# Side-chain substitutions in a minibinder against a sigma-70 factor

The target is a DNA-directed RNA polymerase sigma-70 factor from Cellvibrionaceae.

Target sequence: MDNTVVDSLIRAAQEGDATAFNDLLVAHYDRIYACAFRFCGEVATAEDITQQVCIKLADSLEQFRFDSAFTTWLYRVVVNCAIDWQRKHDKHRLNSSDCHLGEGHAEEPSLIGGESHGEAVVTLMQLLTLMDSMGSGFKETVLLVFGEGFTHFEAAQILEVKETTVSWRIHEVRKRVKAMGVLSV

Starting binder: PENIKDLSPEERKAVYRERVEKIQEVFRERRREPGSVDKEEQKDSRRIAYKILGISPAEAEALLQ

In silico complex, binder last:
């Protein structure tokens, strides 16, 4: 869908056109879902996050002012919803599983735990676990750059950080993944 | 008349939730995969891992076969 068509849909949706809003969602649904799935690794969870994004868009689209790319604004909503989901999930796990979770990470240190065709294969879940352990900002940065294909500048705009911060996070994640001994892949 | 702005915030959210669920049903049917596994999403996730590791695109595609 080209930018002229997207802009027309946005403007119509901002004026309350329900069909235009539906068309806007349908046009972006697969990208939103794929981003959400990369964040959590589970179909049901990805659908929950995607639903929250779509509802949030319905509530906040009238605030979009065309002073940034719509994709920048959209992905900011996506990332914020995914982070909010994770914080709720971590809070519930920490409240009931701080006694569990502190020692329940025993299977995390190895990125070479899965076997596929006789080779060690790094799984998405292993990468998500590693990035979660590195602190805030790392997972969303990596997923925007490597998952969605945003430049470091574009990811910085979405995350509202300096471009150098994005570059540093990417460098640190690459370092950690290589240092964790992913020798076969 | 059917202006959703006349609804309470909770009622508006419920209306949007139902509309979104209808959209999600359409996209589930398009994927044609029963259950919880999505083969293209699994391959895509592995491509991300390979990019982080610096594996060349050609080698990554061979590993995905």

All structures and outcomes here are computed rather than measured, with each effect judged by comparing predicted interfaces.

## K13F+R30I+R31F+I55T

K13F+R30I+R31F+I55T ranks far worse than the starting binder, which remains the parent. In that parent, binder K13 lies against target I55, while binder R31 forms a salt bridge with target D30 and leans on Y33. The binder's R30 and I55 have no consistent partners. The new design cannot be placed reliably on the target. Trading three positive side chains for hydrophobic ones may be the problem, but no single substitution can be blamed.

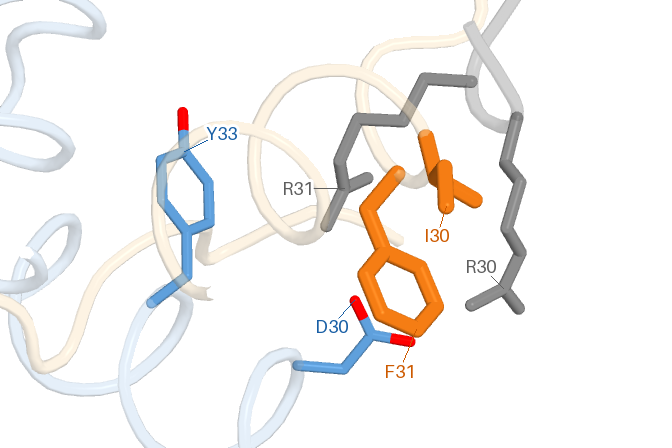
R31F and R30I, overlaid on the parent's pose near target D30 and Y33, with old side chains in gray, new ones in orange and target residues in blue. Throughout, dashed lines are the polar contacts of just the one model drawn; the discussion ignores those that don't recur across predictions.

## R19Y

R19Y is predicted to boost binding greatly, and this design becomes the parent. The arginine, on the binder's first helix, only grazes target A18, whereas the tyrosine settles against A18, F21 and N22. An aromatic ring probably suits this patch because it offers the alanine and phenylalanine a broad, uncharged face.

Elsewhere, binder R12 gains a salt bridge with target E62, and binder I4 and K13 reach target G16 and D59, respectively. Binder V20 loses target Q51, and binder I52 and L53 come away from target V177.

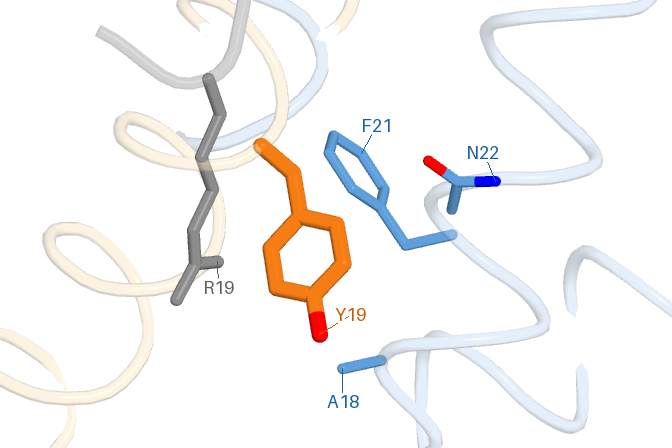
R19Y with target A18, F21 and N22.

## R17H

R17H ranks about level with the parent and is not kept. The binder arginine's salt bridge to target D59 becomes a histidine hydrogen bond, and the ring also rests on target I55. Binder Y16 loses touch with target A58. The gains and losses may roughly cancel, which suggests that a full positive charge is dispensable here.

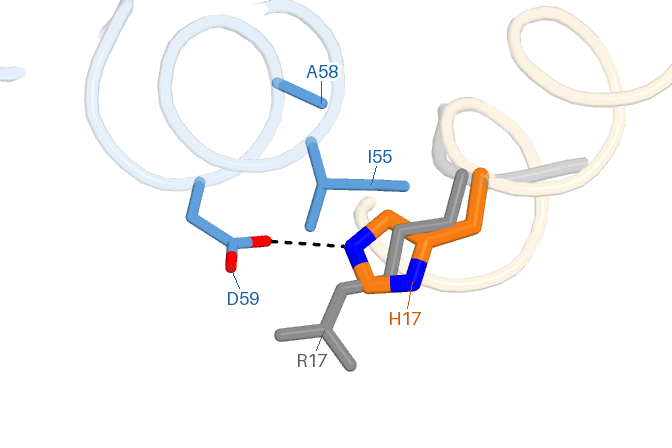
R17H beside target I55, A58 and D59.

## A49E

The calculation strongly disfavors A49E, so alanine stays. On the binder's second helix, A49 sits against target L124; the glutamate meets V122 instead. A longer, charged side chain is probably hard to accommodate on this nonpolar surface. The effect spreads to the first helix: although some contacts form elsewhere, binder R12 loses its salt bridge to target E62, and binder Y16 its hydrogen bond to the backbone of target A13.

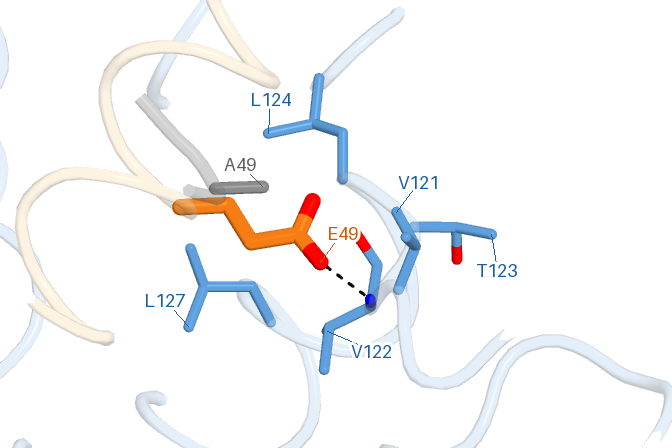
A49E with target V121, V122, T123, L124 and L127.

## P1T+R17V+I52L+G54Y

P1T+R17V+I52L+G54Y underperforms badly in silico and is dropped. In the parent, binder R17 pairs with target D59, and binder I52 nestles among target L127, M131, V142 and F146. Binder P1 and G54 merely brush the target. Removing the salt bridge or reshaping the side chain in that hydrophobic cluster could matter, but the prediction gives no trustworthy arrangement of the complex in which to check either idea.

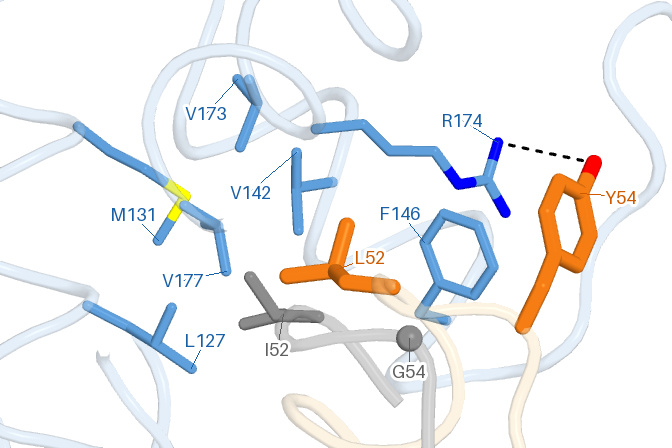
I52L and G54Y with target L127, M131, V142, F146 and R174.

## R28K+S45N

R28K+S45N ranks better and is carried forward as the parent. Binder N45 keeps the serine's contact with target L124 and adds a hydrogen bond to target R38, while binder D44 gives up its salt bridge to that arginine. Binder K28 still touches target E47, though without the salt bridge that R28 makes. Binder R31 also pairs with target D30 again, and binder L53 regains target V177. The asparagine's longer reach and amide oxygen are an attractive explanation, but neither substitution is tested alone.

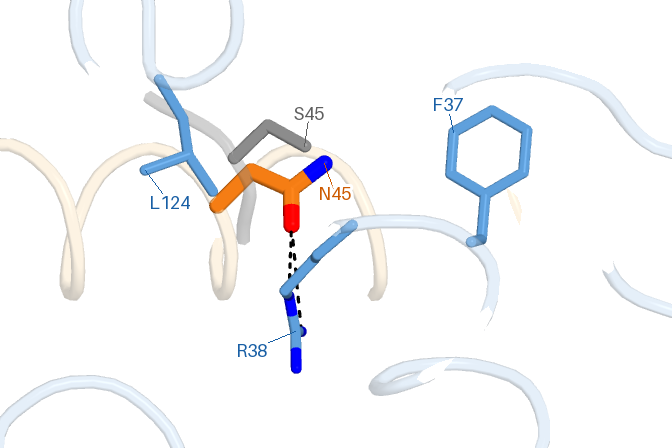
S45N near target F37, R38 and L124.

## L53P+E59R

L53P+E59R is predicted to diminish binding sharply, and the parent stands. Binder L53 lies among target L127, V177, V182 and L183, whereas the proline contacts only R174. Binder position 59 makes no lasting contact with either side chain. The binder shifts, losing the contact between its A49 and target L124 and the hydrogen bond from its K51 backbone to target R174. Proline lacks a backbone NH and may distort the end of the second helix, although E59R could contribute too.

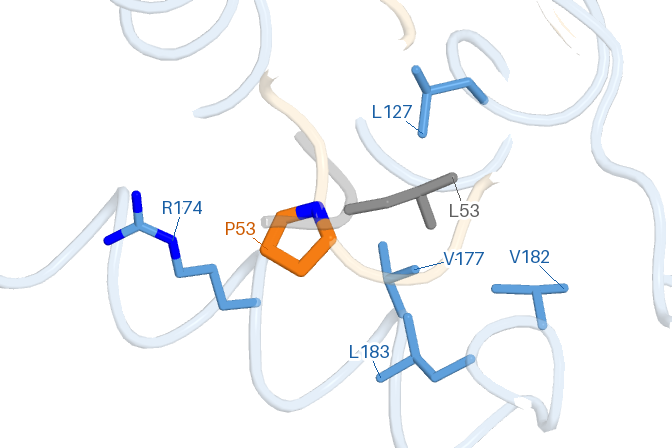
L53P with target L127, R174, V177, V182 and L183.

## I23V

With I23V the ranking hardly moves, and isoleucine is retained. Binder I23 touches target L25, and the valine touches both L25 and V26. Both side chains are branched and hydrophobic, and this patch seems to accept either length.

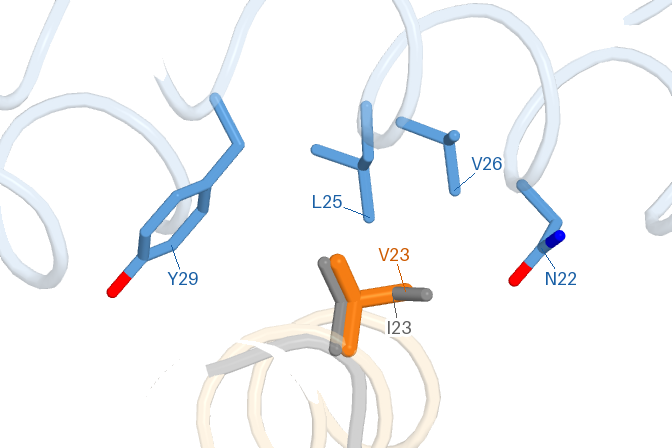
I23V beside target N22, L25, V26 and Y29.

## N3D+I23F+I48M+K51V

N3D+I23F+I48M+K51V is heavily disfavored by the calculation and is set aside. Binder F23 extends from target L25 to V26 and Y29. Binder M48 keeps the isoleucine's partners, target R38, L124, F146 and G147, and adds V142 and L143. Binder V51 still touches target F146 but cannot make the lysine's side-chain hydrogen bond to its backbone. Binder D3 loses the asparagine's faint contacts, and binder Y19 separates from target N22.

The missing hydrogen bond or crowding by the phenylalanine might be responsible. Either way, touching more target residues does not guarantee a better prediction.

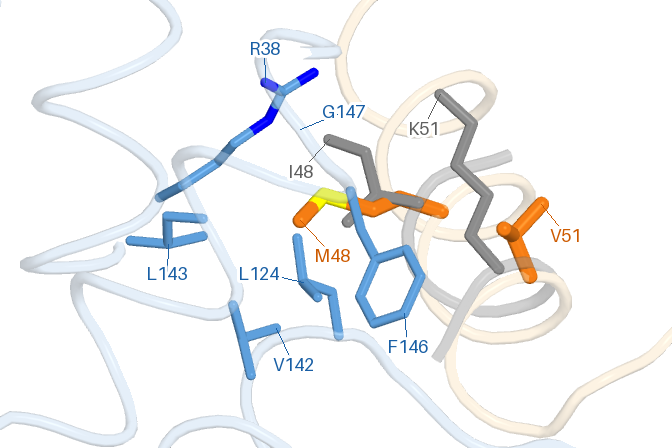
I48M and K51V with target R38, L124, V142, L143, F146 and G147.

## I52V

On its own, I52V ranks far worse than the parent and is rejected. Binder I52 reaches target L127, M131, V142 and F146, and its backbone accepts a hydrogen bond from target R174. Valine retains only L127 and F146. Binder I48 and A49 also lose target L124, and binder R30 loses its salt bridge to target D30.

The same one-carbon truncation that is neutral at binder position 23 is costly here, probably because the isoleucine fills a hydrophobic recess and helps seat the whole helix.

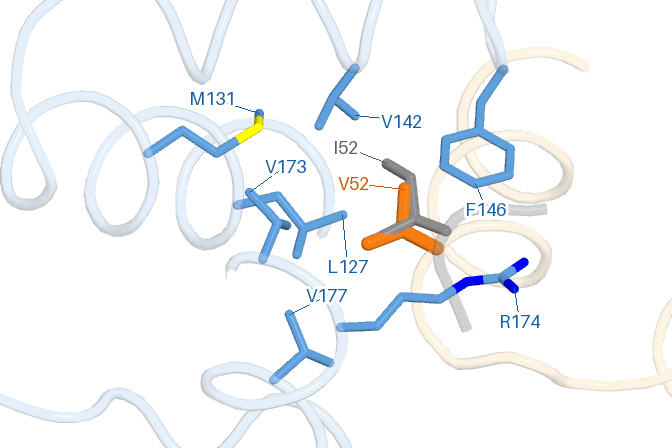
I52V with target L127, M131, V142, F146 and R174.

## P9R

P9R performs much like the parent in silico and is not adopted. Binder P9 makes only glancing contact with target E62, while the arginine forms a salt bridge with it. Binder R17 meanwhile loses target I55. The new ion pair may add little because binder R12 already engages the same glutamate.

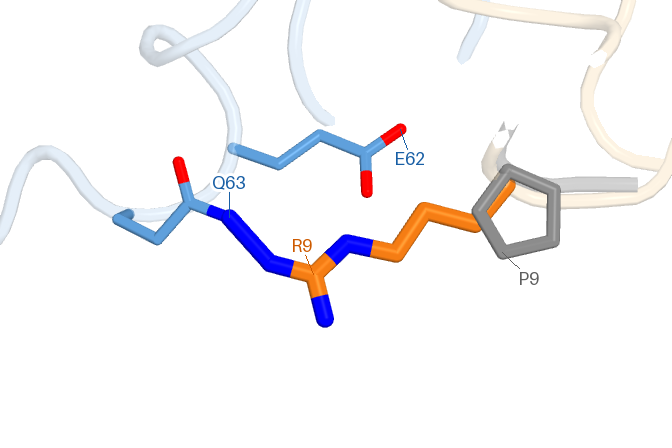
P9R near target E62 and Q63.

## F27Y+E41D+N45R+L53A

The calculation neither favors nor disfavors F27Y+E41D+N45R+L53A, leaving the parent in place. Binder R45 hydrogen bonds to the backbone of target F37 and R38, and lies along those residues, G41 and L124. Binder D41 meets target F37, where the glutamate only skims Y33 and A34.

Against that, binder Y27 keeps target Y29 but loses V26 and D30, and binder A53 gives up nearly all of the leucine's hydrophobic contact. Gains around target F37 may offset these losses, but the individual effects cannot be separated.

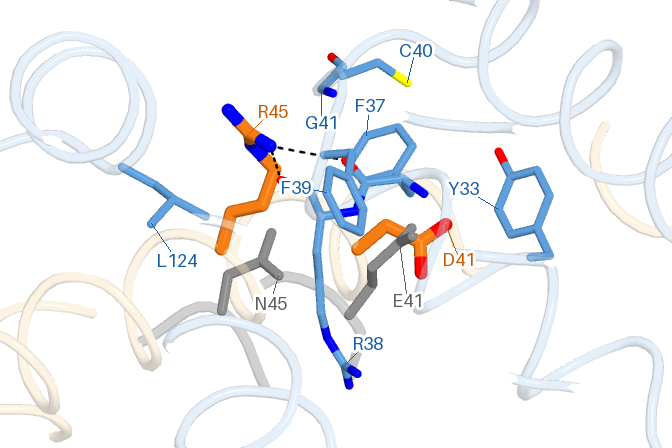
N45R and E41D with target Y33, F37, R38, G41 and L124.

## E2D+K13D+K28H+L53A

E2D+K13D+K28H+L53A underperforms the parent by a wide margin in silico and goes no further. Binder K13 rests on target D59, whereas D13 has no stable partner, plausibly because the two carboxylates repel. Nearby, binder R12 loses target E62, and binder Y16 loses target A13 and A18. Binder H28 adds a hydrogen bond to target E47, binder D2 stays marginal, and binder A53 again sheds the leucine's packing.

Since L53A also occurs in a design that matches the parent, the charge reversal is a reasonable suspect, though an unproven one.

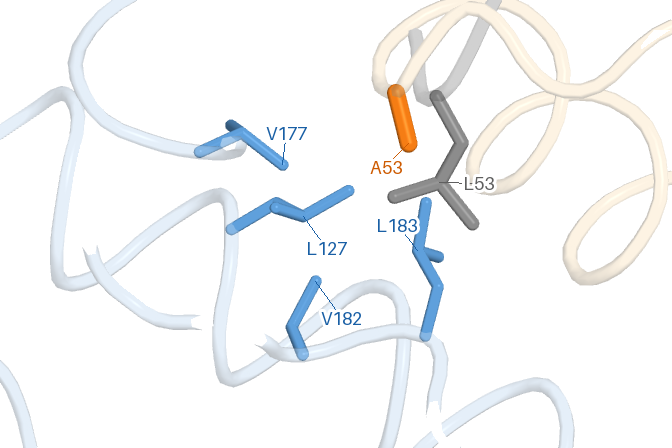
L53A beside target L127, V177, V182 and L183.

## R31W+A49H

R31W+A49H is predicted to diminish binding substantially, and neither substitution is kept. Binder W31 stays against target Y33 but replaces the salt bridge to target D30 with a hydrogen bond and packing. Binder H49 leaves target L124 for V122 and L127. Binder I48 loses target L124 as well, and binder N45 loses its hydrogen bond to target R38. The resemblance to A49E suggests that position 49 has little room for a larger, polar residue, although the tryptophan may share the cost.

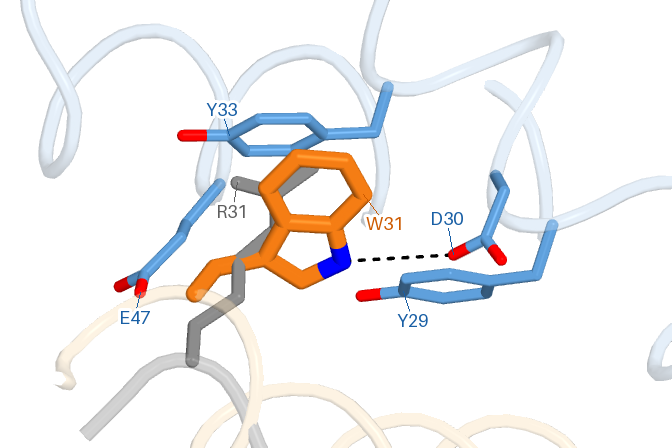
R31W with target Y29, D30, Y33 and E47.

## L53Y

L53Y leaves predicted binding essentially unchanged, so leucine remains. The binder tyrosine preserves contact with target L127, V177 and L183, loses V182, and hydrogen bonds to the backbone of V122. This position appears to have room for an aromatic ring, with no net benefit from the swap.

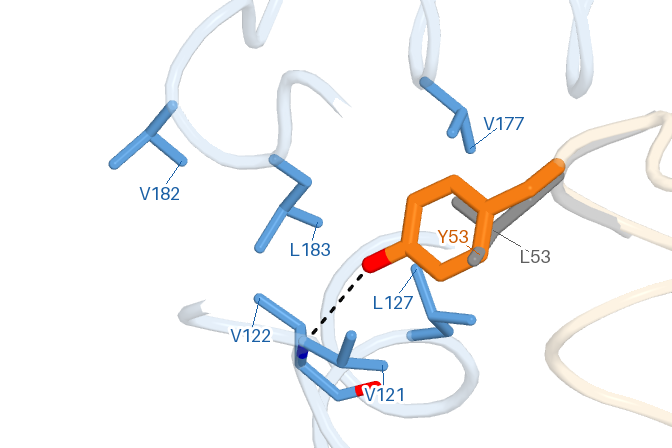
L53Y with target V122, L127, V177, V182 and L183.

## Q24R+E40V

Q24R+E40V ranks worse and is discarded. Binder Q24 hydrogen bonds to target Y29, Q51 and the backbone of E47; the arginine merely lies against Q51. Binder E21 picks up a hydrogen bond to target Q51, and binder position 40 has no regular partner before or after. The likelier cause is loss of the glutamine amide, which can both donate and accept hydrogen bonds, whereas the arginine side chain only donates.

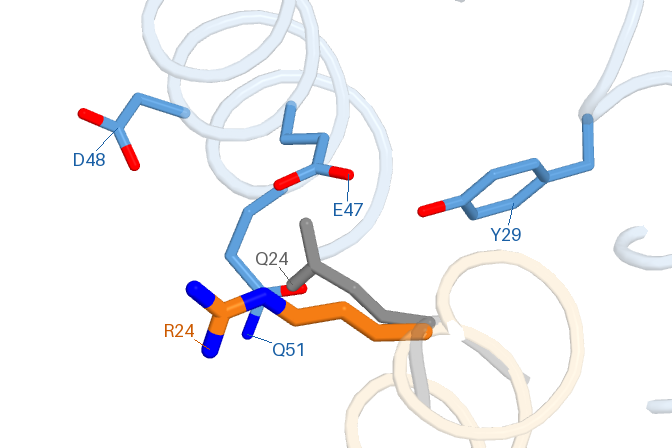
Q24R near target Y29, E47, D48 and Q51.

## N3D+I4V+E41I+K51R

N3D+I4V+E41I+K51R is favored by the calculation and replaces the parent. Where binder E41 scarcely reaches target Y33 and A34, the isoleucine presses against both and against F37, a sensible match for a largely nonpolar patch. Binder R51 preserves the lysine's interactions with target F146 and R174. Binder D3 and V4 make no persistent contacts, so the hold of binder I4 on target G16 is gone.

The binder also shifts: its V15 now meets target G16, its E18 meets target A18, and its Y16 leaves target A13 and A18 for D59. E41I is a plausible contributor, but with four substitutions and a changed pose the credit cannot be assigned.

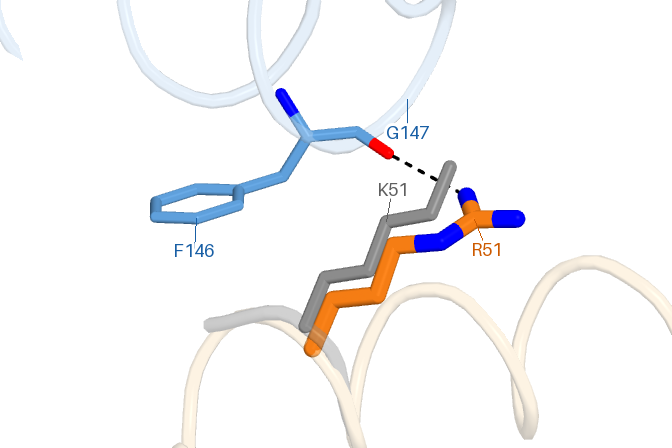
K51R beside target F146 and G147.

## The resulting design and what the target wants

The best design is N3D+I4V+R19Y+R28K+E41I+S45N+K51R. It ranks far better than the starting binder, and its interface is predicted with confidence.

Final binder: PEDVKDLSPEERKAVYREYVEKIQEVFKERRREPGSVDKEIQKDNRRIAYRILGISPAEAEALLQ

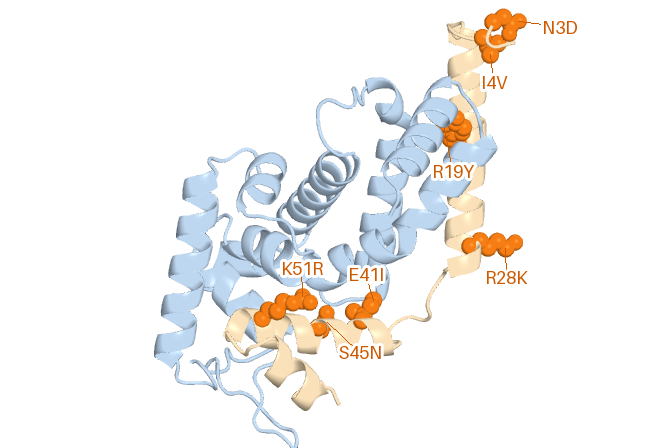
The whole final complex, with the target in pale blue, the binder in pale orange and side chains that differ from the start as orange spheres.

On the binder's first helix, the predictions favor tyrosine at position 19, the only substitution that improves the ranking by itself. In the final model it lies against target residues including A18, F21 and A58, and hydrogen bonds to the backbone of A13 and D17. The binder's hydrophobic V20, I23 and V26 together cover target F21, L25, Y29, C54 and I55. Salt bridges flank this stretch, from binder R12 to target E62 and from binder R30 to target D30.

On the second helix, single substitutions support keeping isoleucine at binder position 52, against target L127, V142 and F146, and a small alanine at 49, against target L124. Binder I48 and L53 extend this hydrophobic face. Evidence from combined substitutions is less direct, but points to a hydrophobic residue at 41, a hydrogen-bond partner for target R38 at 45, and lysine or arginine at 51 to reach the backbone of target F146.

The predictions disfavor shortening binder I52 or putting glutamate at 49. Histidine at 49, proline at 53, aspartate at 13 and arginine at 24 also merit caution, though each is seen only in combination. An extra salt bridge or hydrogen bond does not reliably help; the predictions mainly favor side chains whose size and shape fit the target's nonpolar patches.